The target was the CRISPR-associated endoribonuclease Cas2 from Cytophagales.

Target sequence: MLYLASYDIENDKLRLKVANSLLAAGLERLQRSVFVGTLDDGGQQRLLTEINRYLLDADPAGTQFMLMPLAEAYARKTDWLGHGPPDWTYHCHQALTLII

Starting binder sequence: SLREEIEELFEELAELFQENGYDASGFIYRFRRAGEQPEDLRVIKEAALERLDRAAASGKISEEFAERAKRLIEALYRKQIELRRAA

All structures and binding effects described here were predicted, not measured.

## Variant 1: position 27

The change p.Phe27Glu, in binder helix 2, weakened predicted binding relative to the parent sequence. Phenylalanine had packed against target Ile100, whereas glutamate only grazed target Thr97. The binder shifted and lost further packing on target Ile99 and Ile100, suggesting that a carboxylate suited this hydrophobic tail poorly.

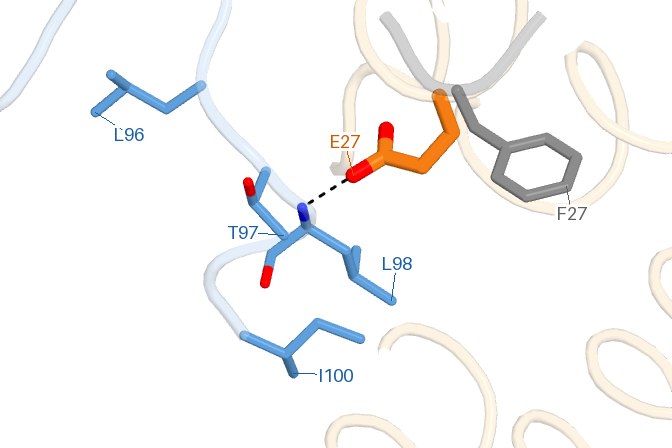
The change p.Phe27Glu (old side chain gray, new orange), with target Leu96, Thr97, Leu98 and Ile100 in blue. Each close-up shows one of several predicted models, with close polar atoms joined by dashes; the description keeps to bonds found in a majority of the models.

## Variant 2: position 29

With p.Tyr29Lys in helix 2, the design ranked far lower. Tyrosine had lain against target Glu28, Asp87 and Tyr90, hydrogen bonding to Glu28 and the Asp87 backbone. Lysine might seem a match for those acids, but the variant could not be placed reliably on the target.

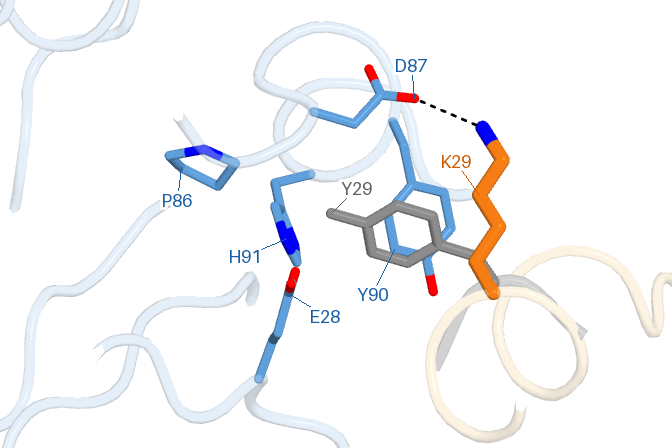
The change p.Tyr29Lys, with target Glu28, Asp87 and Tyr90.

## Variant 3: position 40

In helix 3, p.Asp40Ala made the modelled interaction much weaker. Aspartate had formed a salt bridge with target Arg29 and rested on target Leu23; alanine hardly reached the leucine. Binder Gln37 also lost its hydrogen bond to that arginine, so the charge pair probably anchored this region.

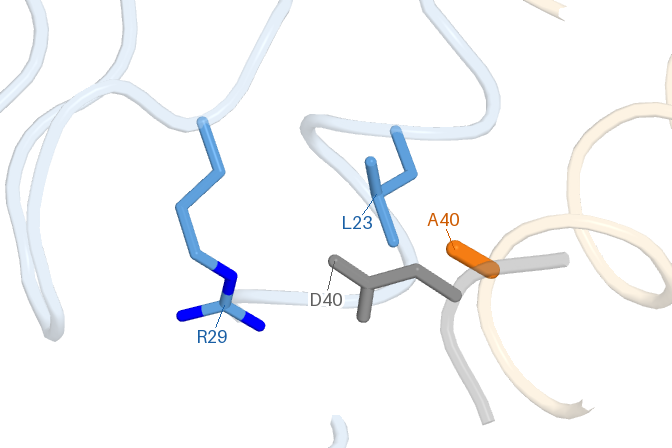
The change p.Asp40Ala beside target Leu23 and Arg29.

## Variant 4: position 48

The helix 3 variant p.Ala48Met was expected to be a weaker binder. Alanine had sat against target Ile100, while methionine found no lasting partner. Binder Phe27 also lost its packing on Ile100, as though the longer side chain had disturbed a close fit.

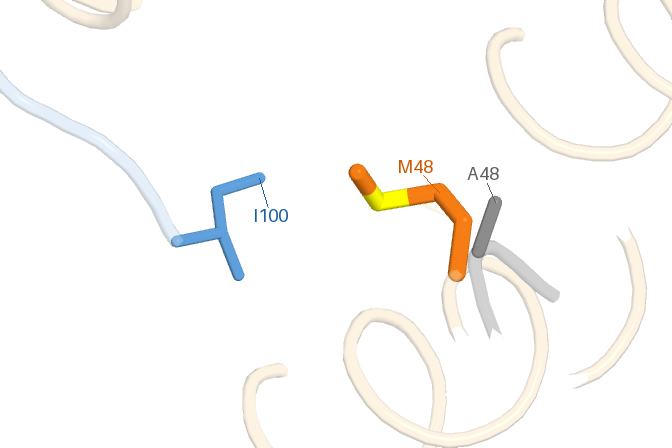
The change p.Ala48Met near target Ile100.

## Variant 5: position 29

After p.Tyr29Arg, predicted binding was far weaker. Arginine formed salt bridges with target Glu28 and Asp87 and still packed against target Asp87 and Tyr90. These charge pairs apparently could not replace the tyrosine's packing on Glu28 and its hydrogen bond to the Asp87 backbone.

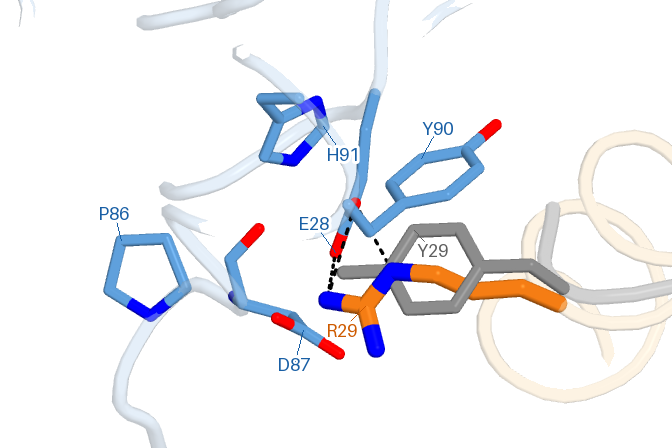
The change p.Tyr29Arg among target Glu28, Asp87 and Tyr90.

## Variant 6: positions 44 and 51

Together, p.Ile44Met and p.Arg51Met in helix 3 ranked lower. Binder Ile44 had merely brushed target Leu23, but Arg51 had hydrogen bonded to the target Ala24 backbone and leaned on target Ile99. Neither methionine held a contact, and the binder shifted. Losing the arginine seemed the likelier cause, although neither change was tested alone.

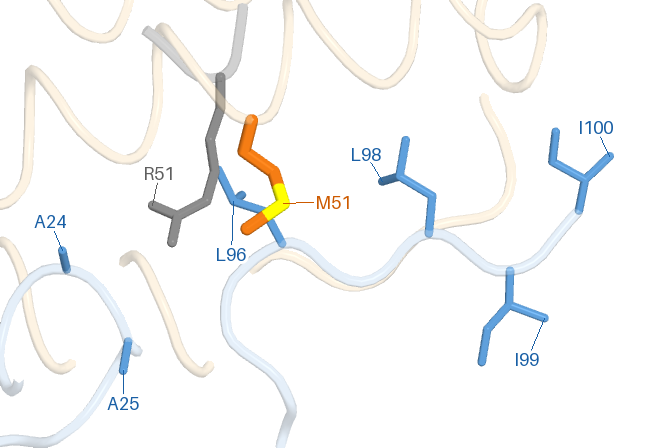
The change p.Arg51Met, with target Ala24, Leu98, Ile99 and Ile100.

## Variant 7: positions 33 and 51

Combining p.Arg33Glu in helix 2 with p.Arg51Trp in helix 3 greatly weakened the modelled interaction. The first removed a salt bridge partner for target Glu28, the second a hydrogen bond donor to target Ala24. No dependable bound arrangement emerged, leaving the new contacts unknown.

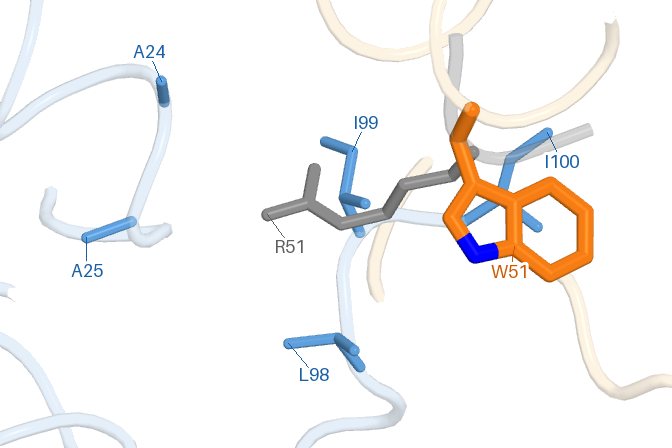
The change p.Arg51Trp near target Ala24, Ile99 and Ile100.

## Variant 8: position 33

On its own, p.Arg33Glu ranked far below the parent sequence, which was still the starting design. Packing and a salt bridge with target Glu28 gave way to a glancing contact. The two carboxylates probably repelled each other.

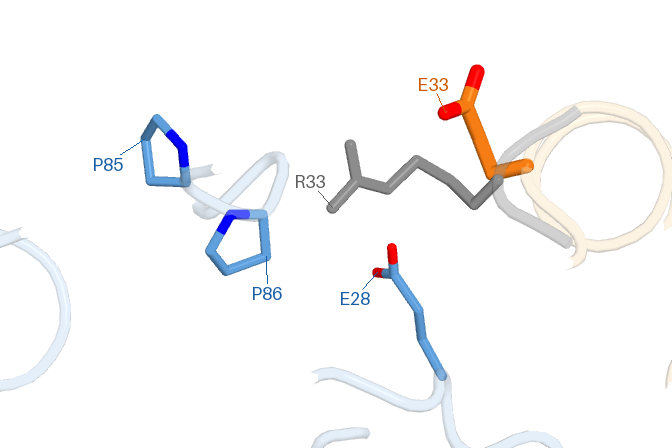
The change p.Arg33Glu, with target Glu28, Pro85 and Pro86.

## Variant 9: position 17

In helix 1, p.Phe17Leu strengthened predicted binding and entered the parent sequence. Phenylalanine had contacted target Ile99 and Ile100. Leucine kept only Ile100, which binder Leu13 now also packed against. The smaller hydrophobic side chain may have let the helix settle more comfortably around the target's last residue.

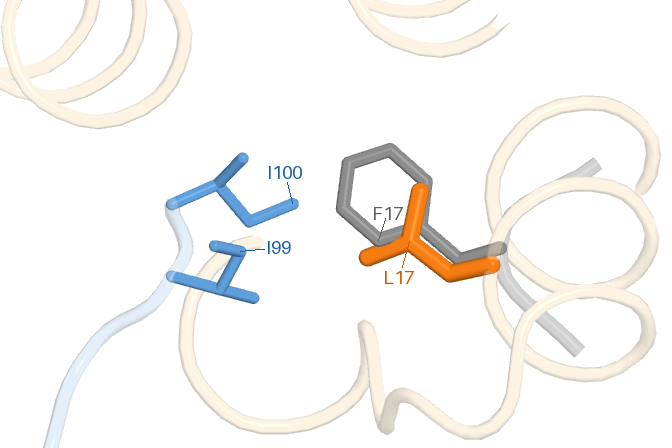
The change p.Phe17Leu beside target Ile99 and Ile100.

## Variant 10: position 48

With p.Ala48Val, the modelled interaction became much weaker. Valine scarcely met target Ile100, which alanine had packed against, and binder Leu13 and Phe27 lost their hold on it too. Even this modest, branched addition seemed too much for the available space.

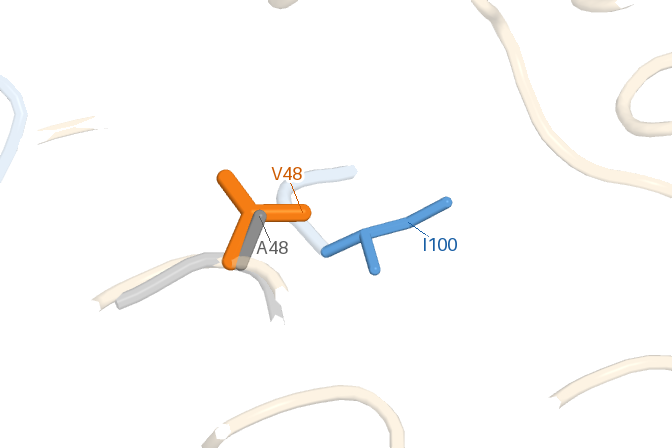
The change p.Ala48Val next to target Ile100.

## Variant 11: position 37

The change p.Gln37Arg, in the loop between helices 2 and 3, ranked higher and was carried forward. Glutamine had only skimmed target Arg29 in the parent sequence; arginine packed against it despite their like charges. Binder Arg33 also gained hydrogen bonds to the backbone of target Gly84 and Pro85, which may have outweighed the repulsion.

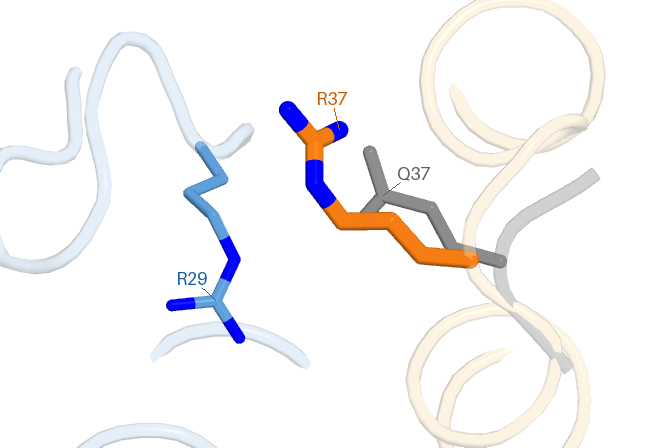
The change p.Gln37Arg beside target Arg29.

## Variant 12: position 74

Predicted binding was essentially unchanged by p.Glu74Ser in helix 4. Neither side chain made a persistent contact with the target, and the parent sequence kept its glutamate.

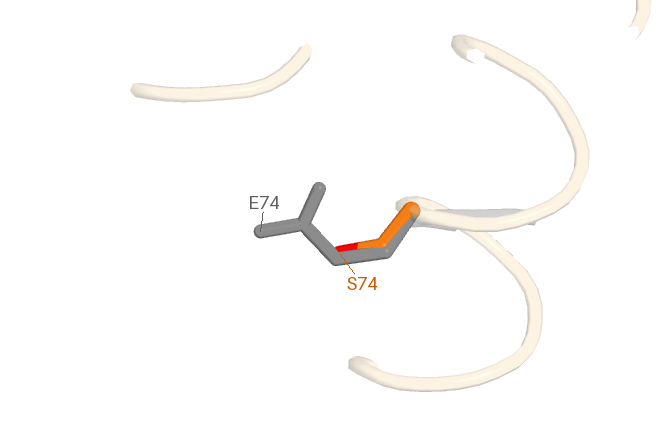
The change p.Glu74Ser, with no target residue near enough to show.

## Variant 13: positions 3 and 35

The variant carrying p.Arg3Glu in helix 1 and p.Gly35Ala in helix 2 was expected to be a stronger binder, and both changes were kept. Neither position engaged the target before or after. Binder Leu13 and Arg37 even lost packing on target Ile100 and Arg29, respectively, so the contacts did not explain the gain. Alanine generally favors helices more than glycine does, but its contribution was not isolated.

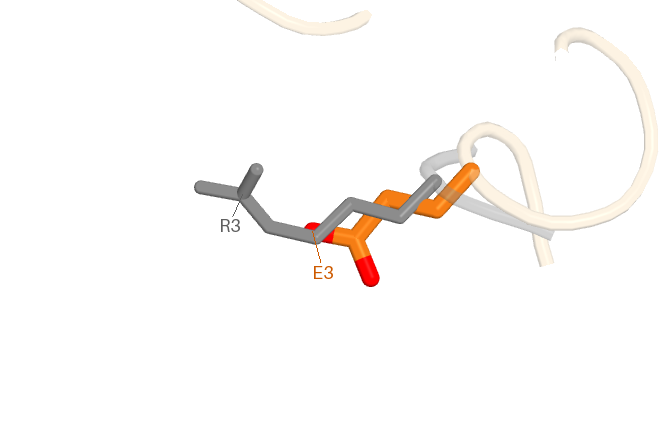
The change p.Arg3Glu, with no target residue close enough to draw.

## Variant 14: positions 43 and 48

Introducing p.Val43Tyr and p.Ala48Trp into helix 3 made predicted binding far weaker. Tyrosine retained valine's contacts with target Asn20, Leu23 and Ala24, and tryptophan still touched target Ile100. However, Ile100 lost its packing with binder Phe27 and its backbone hydrogen bond with binder Arg30. Crowding at position 48 was plausible, though the tyrosine could also have contributed.

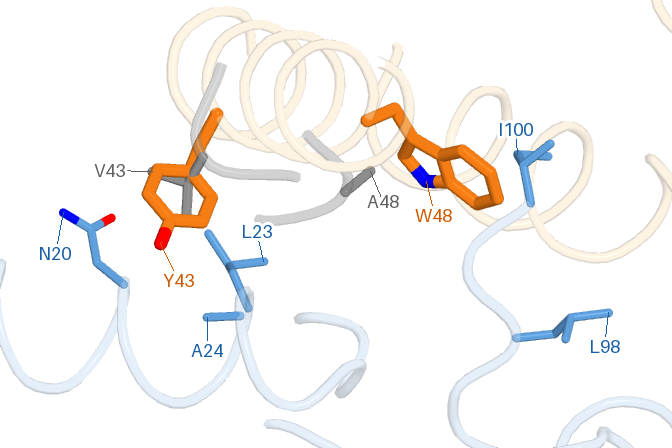
The changes p.Val43Tyr and p.Ala48Trp, with target Asn20, Leu23, Ala24 and Ile100.

## Variant 15: positions 48 and 51

The pair p.Ala48Asn and p.Arg51Leu ranked much lower. Asparagine added packing on target Ile99 and a hydrogen bond to the target Ile100 backbone. Leucine kept Ile100 but gave up the arginine's contacts with target Ala24, Leu98 and Ile99. The binder moved, suggesting that the new contacts came at the expense of the original fit.

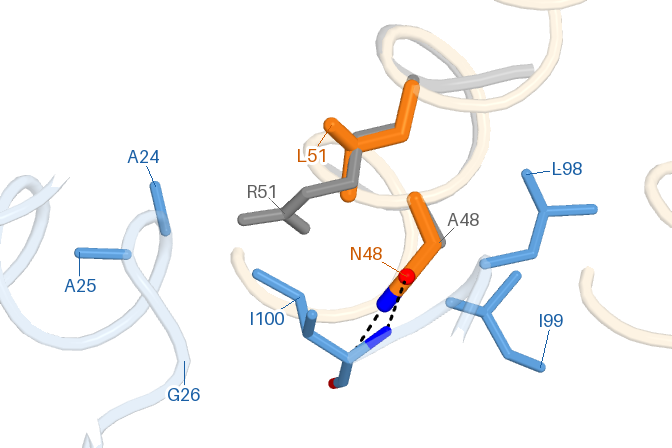
The changes p.Ala48Asn and p.Arg51Leu near target Ala24, Leu98, Ile99 and Ile100.

## Variant 16: positions 29 and 43

With p.Tyr29Val and p.Val43Met, the design was expected to be a much weaker binder. Binder Val29 reached only target Tyr90, losing the tyrosine's packing and hydrogen bonds at target Glu28 and Asp87. Binder Met43 kept target Asn20 and Leu23 but not Ala24. The result fitted the earlier need for tyrosine, without separating the two changes.

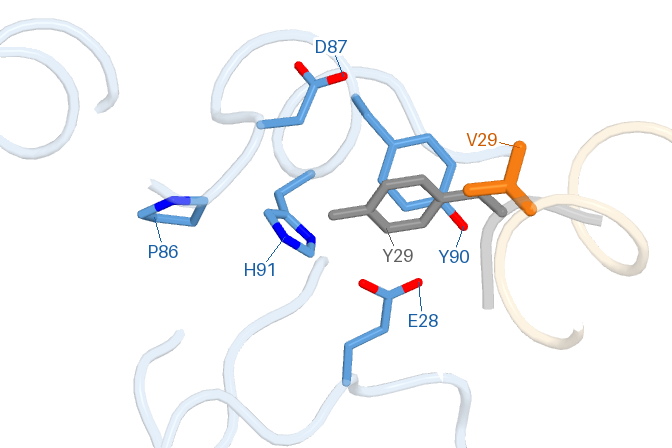
The change p.Tyr29Val, with target Glu28, Asp87 and Tyr90.

## Variant 17: position 48

The change p.Ala48Gln sharply weakened the modelled interaction. Glutamine traded alanine's contact with target Ile100 for packing and a backbone hydrogen bond at target Ile99. Binder Leu17 and Phe27 stopped packing on Ile100, and binder Arg30 lost its hydrogen bond there. Again, a larger residue appeared to disrupt the pocket.

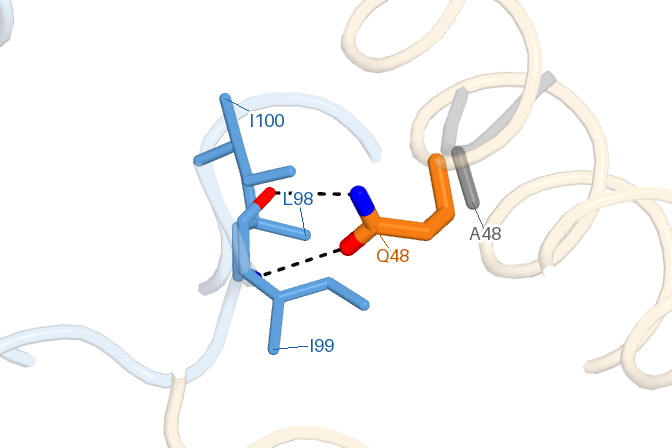
The change p.Ala48Gln beside target Leu98, Ile99 and Ile100.

## Variant 18: position 13

The helix 1 change p.Leu13Ile ranked about level with the parent sequence and was not adopted. Both isomers made only marginal contact with target Ile100, so their different branching probably mattered little.

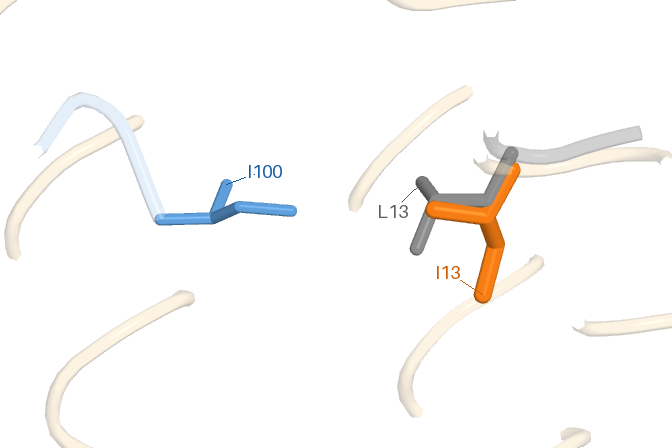
The change p.Leu13Ile near target Ile100.

## The final design and what the predictions favored

The best design carried p.Arg3Glu, p.Phe17Leu, p.Gly35Ala and p.Gln37Arg. It ranked far higher than the starting design, and its interface was predicted with confidence.

Final binder sequence: SLEEEIEELFEELAELLQENGYDASGFIYRFRRAAERPEDLRVIKEAALERLDRAAASGKISEEFAERAKRLIEALYRKQIELRRAA

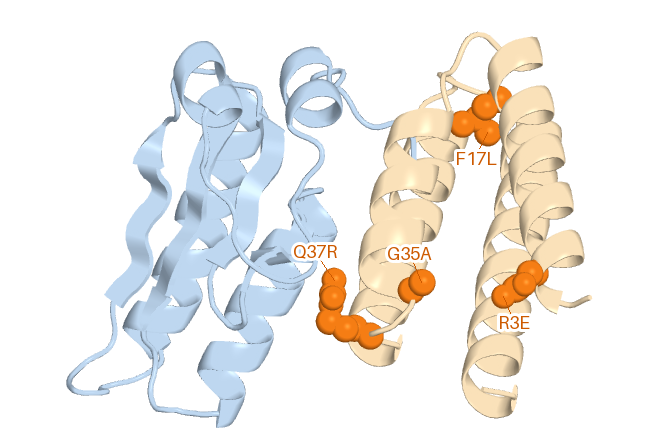
The final complex, with the target pale blue, the binder pale orange and side chains differing from the start as orange spheres.

The predictions favored a snug hydrophobic pocket for target Ile100, lined by binder Leu17, Phe27, Ala48, Leu52 and Ile73. Leucine was preferred to phenylalanine at position 17, and every variant that enlarged Ala48 ranked lower. Binder Val43 and Ala47 supplied further nonpolar packing against the target helix bearing Ala24.

Around this packing, the models favored specific polar partners: binder Tyr29 for target Glu28 and Asp87, positive Arg33 for target Glu28, and negative Asp40 for target Arg29. Binder Arg30 and Arg51 hydrogen bonded to the target backbone, and arginine was preferred to glutamine at binder position 37.

On the binder, the predictions argued against an acid at position 27 or 33, added bulk at 48, and loss of Tyr29 or Asp40. Replacing Arg51 also looked unfavorable, although it was only tried alongside other changes.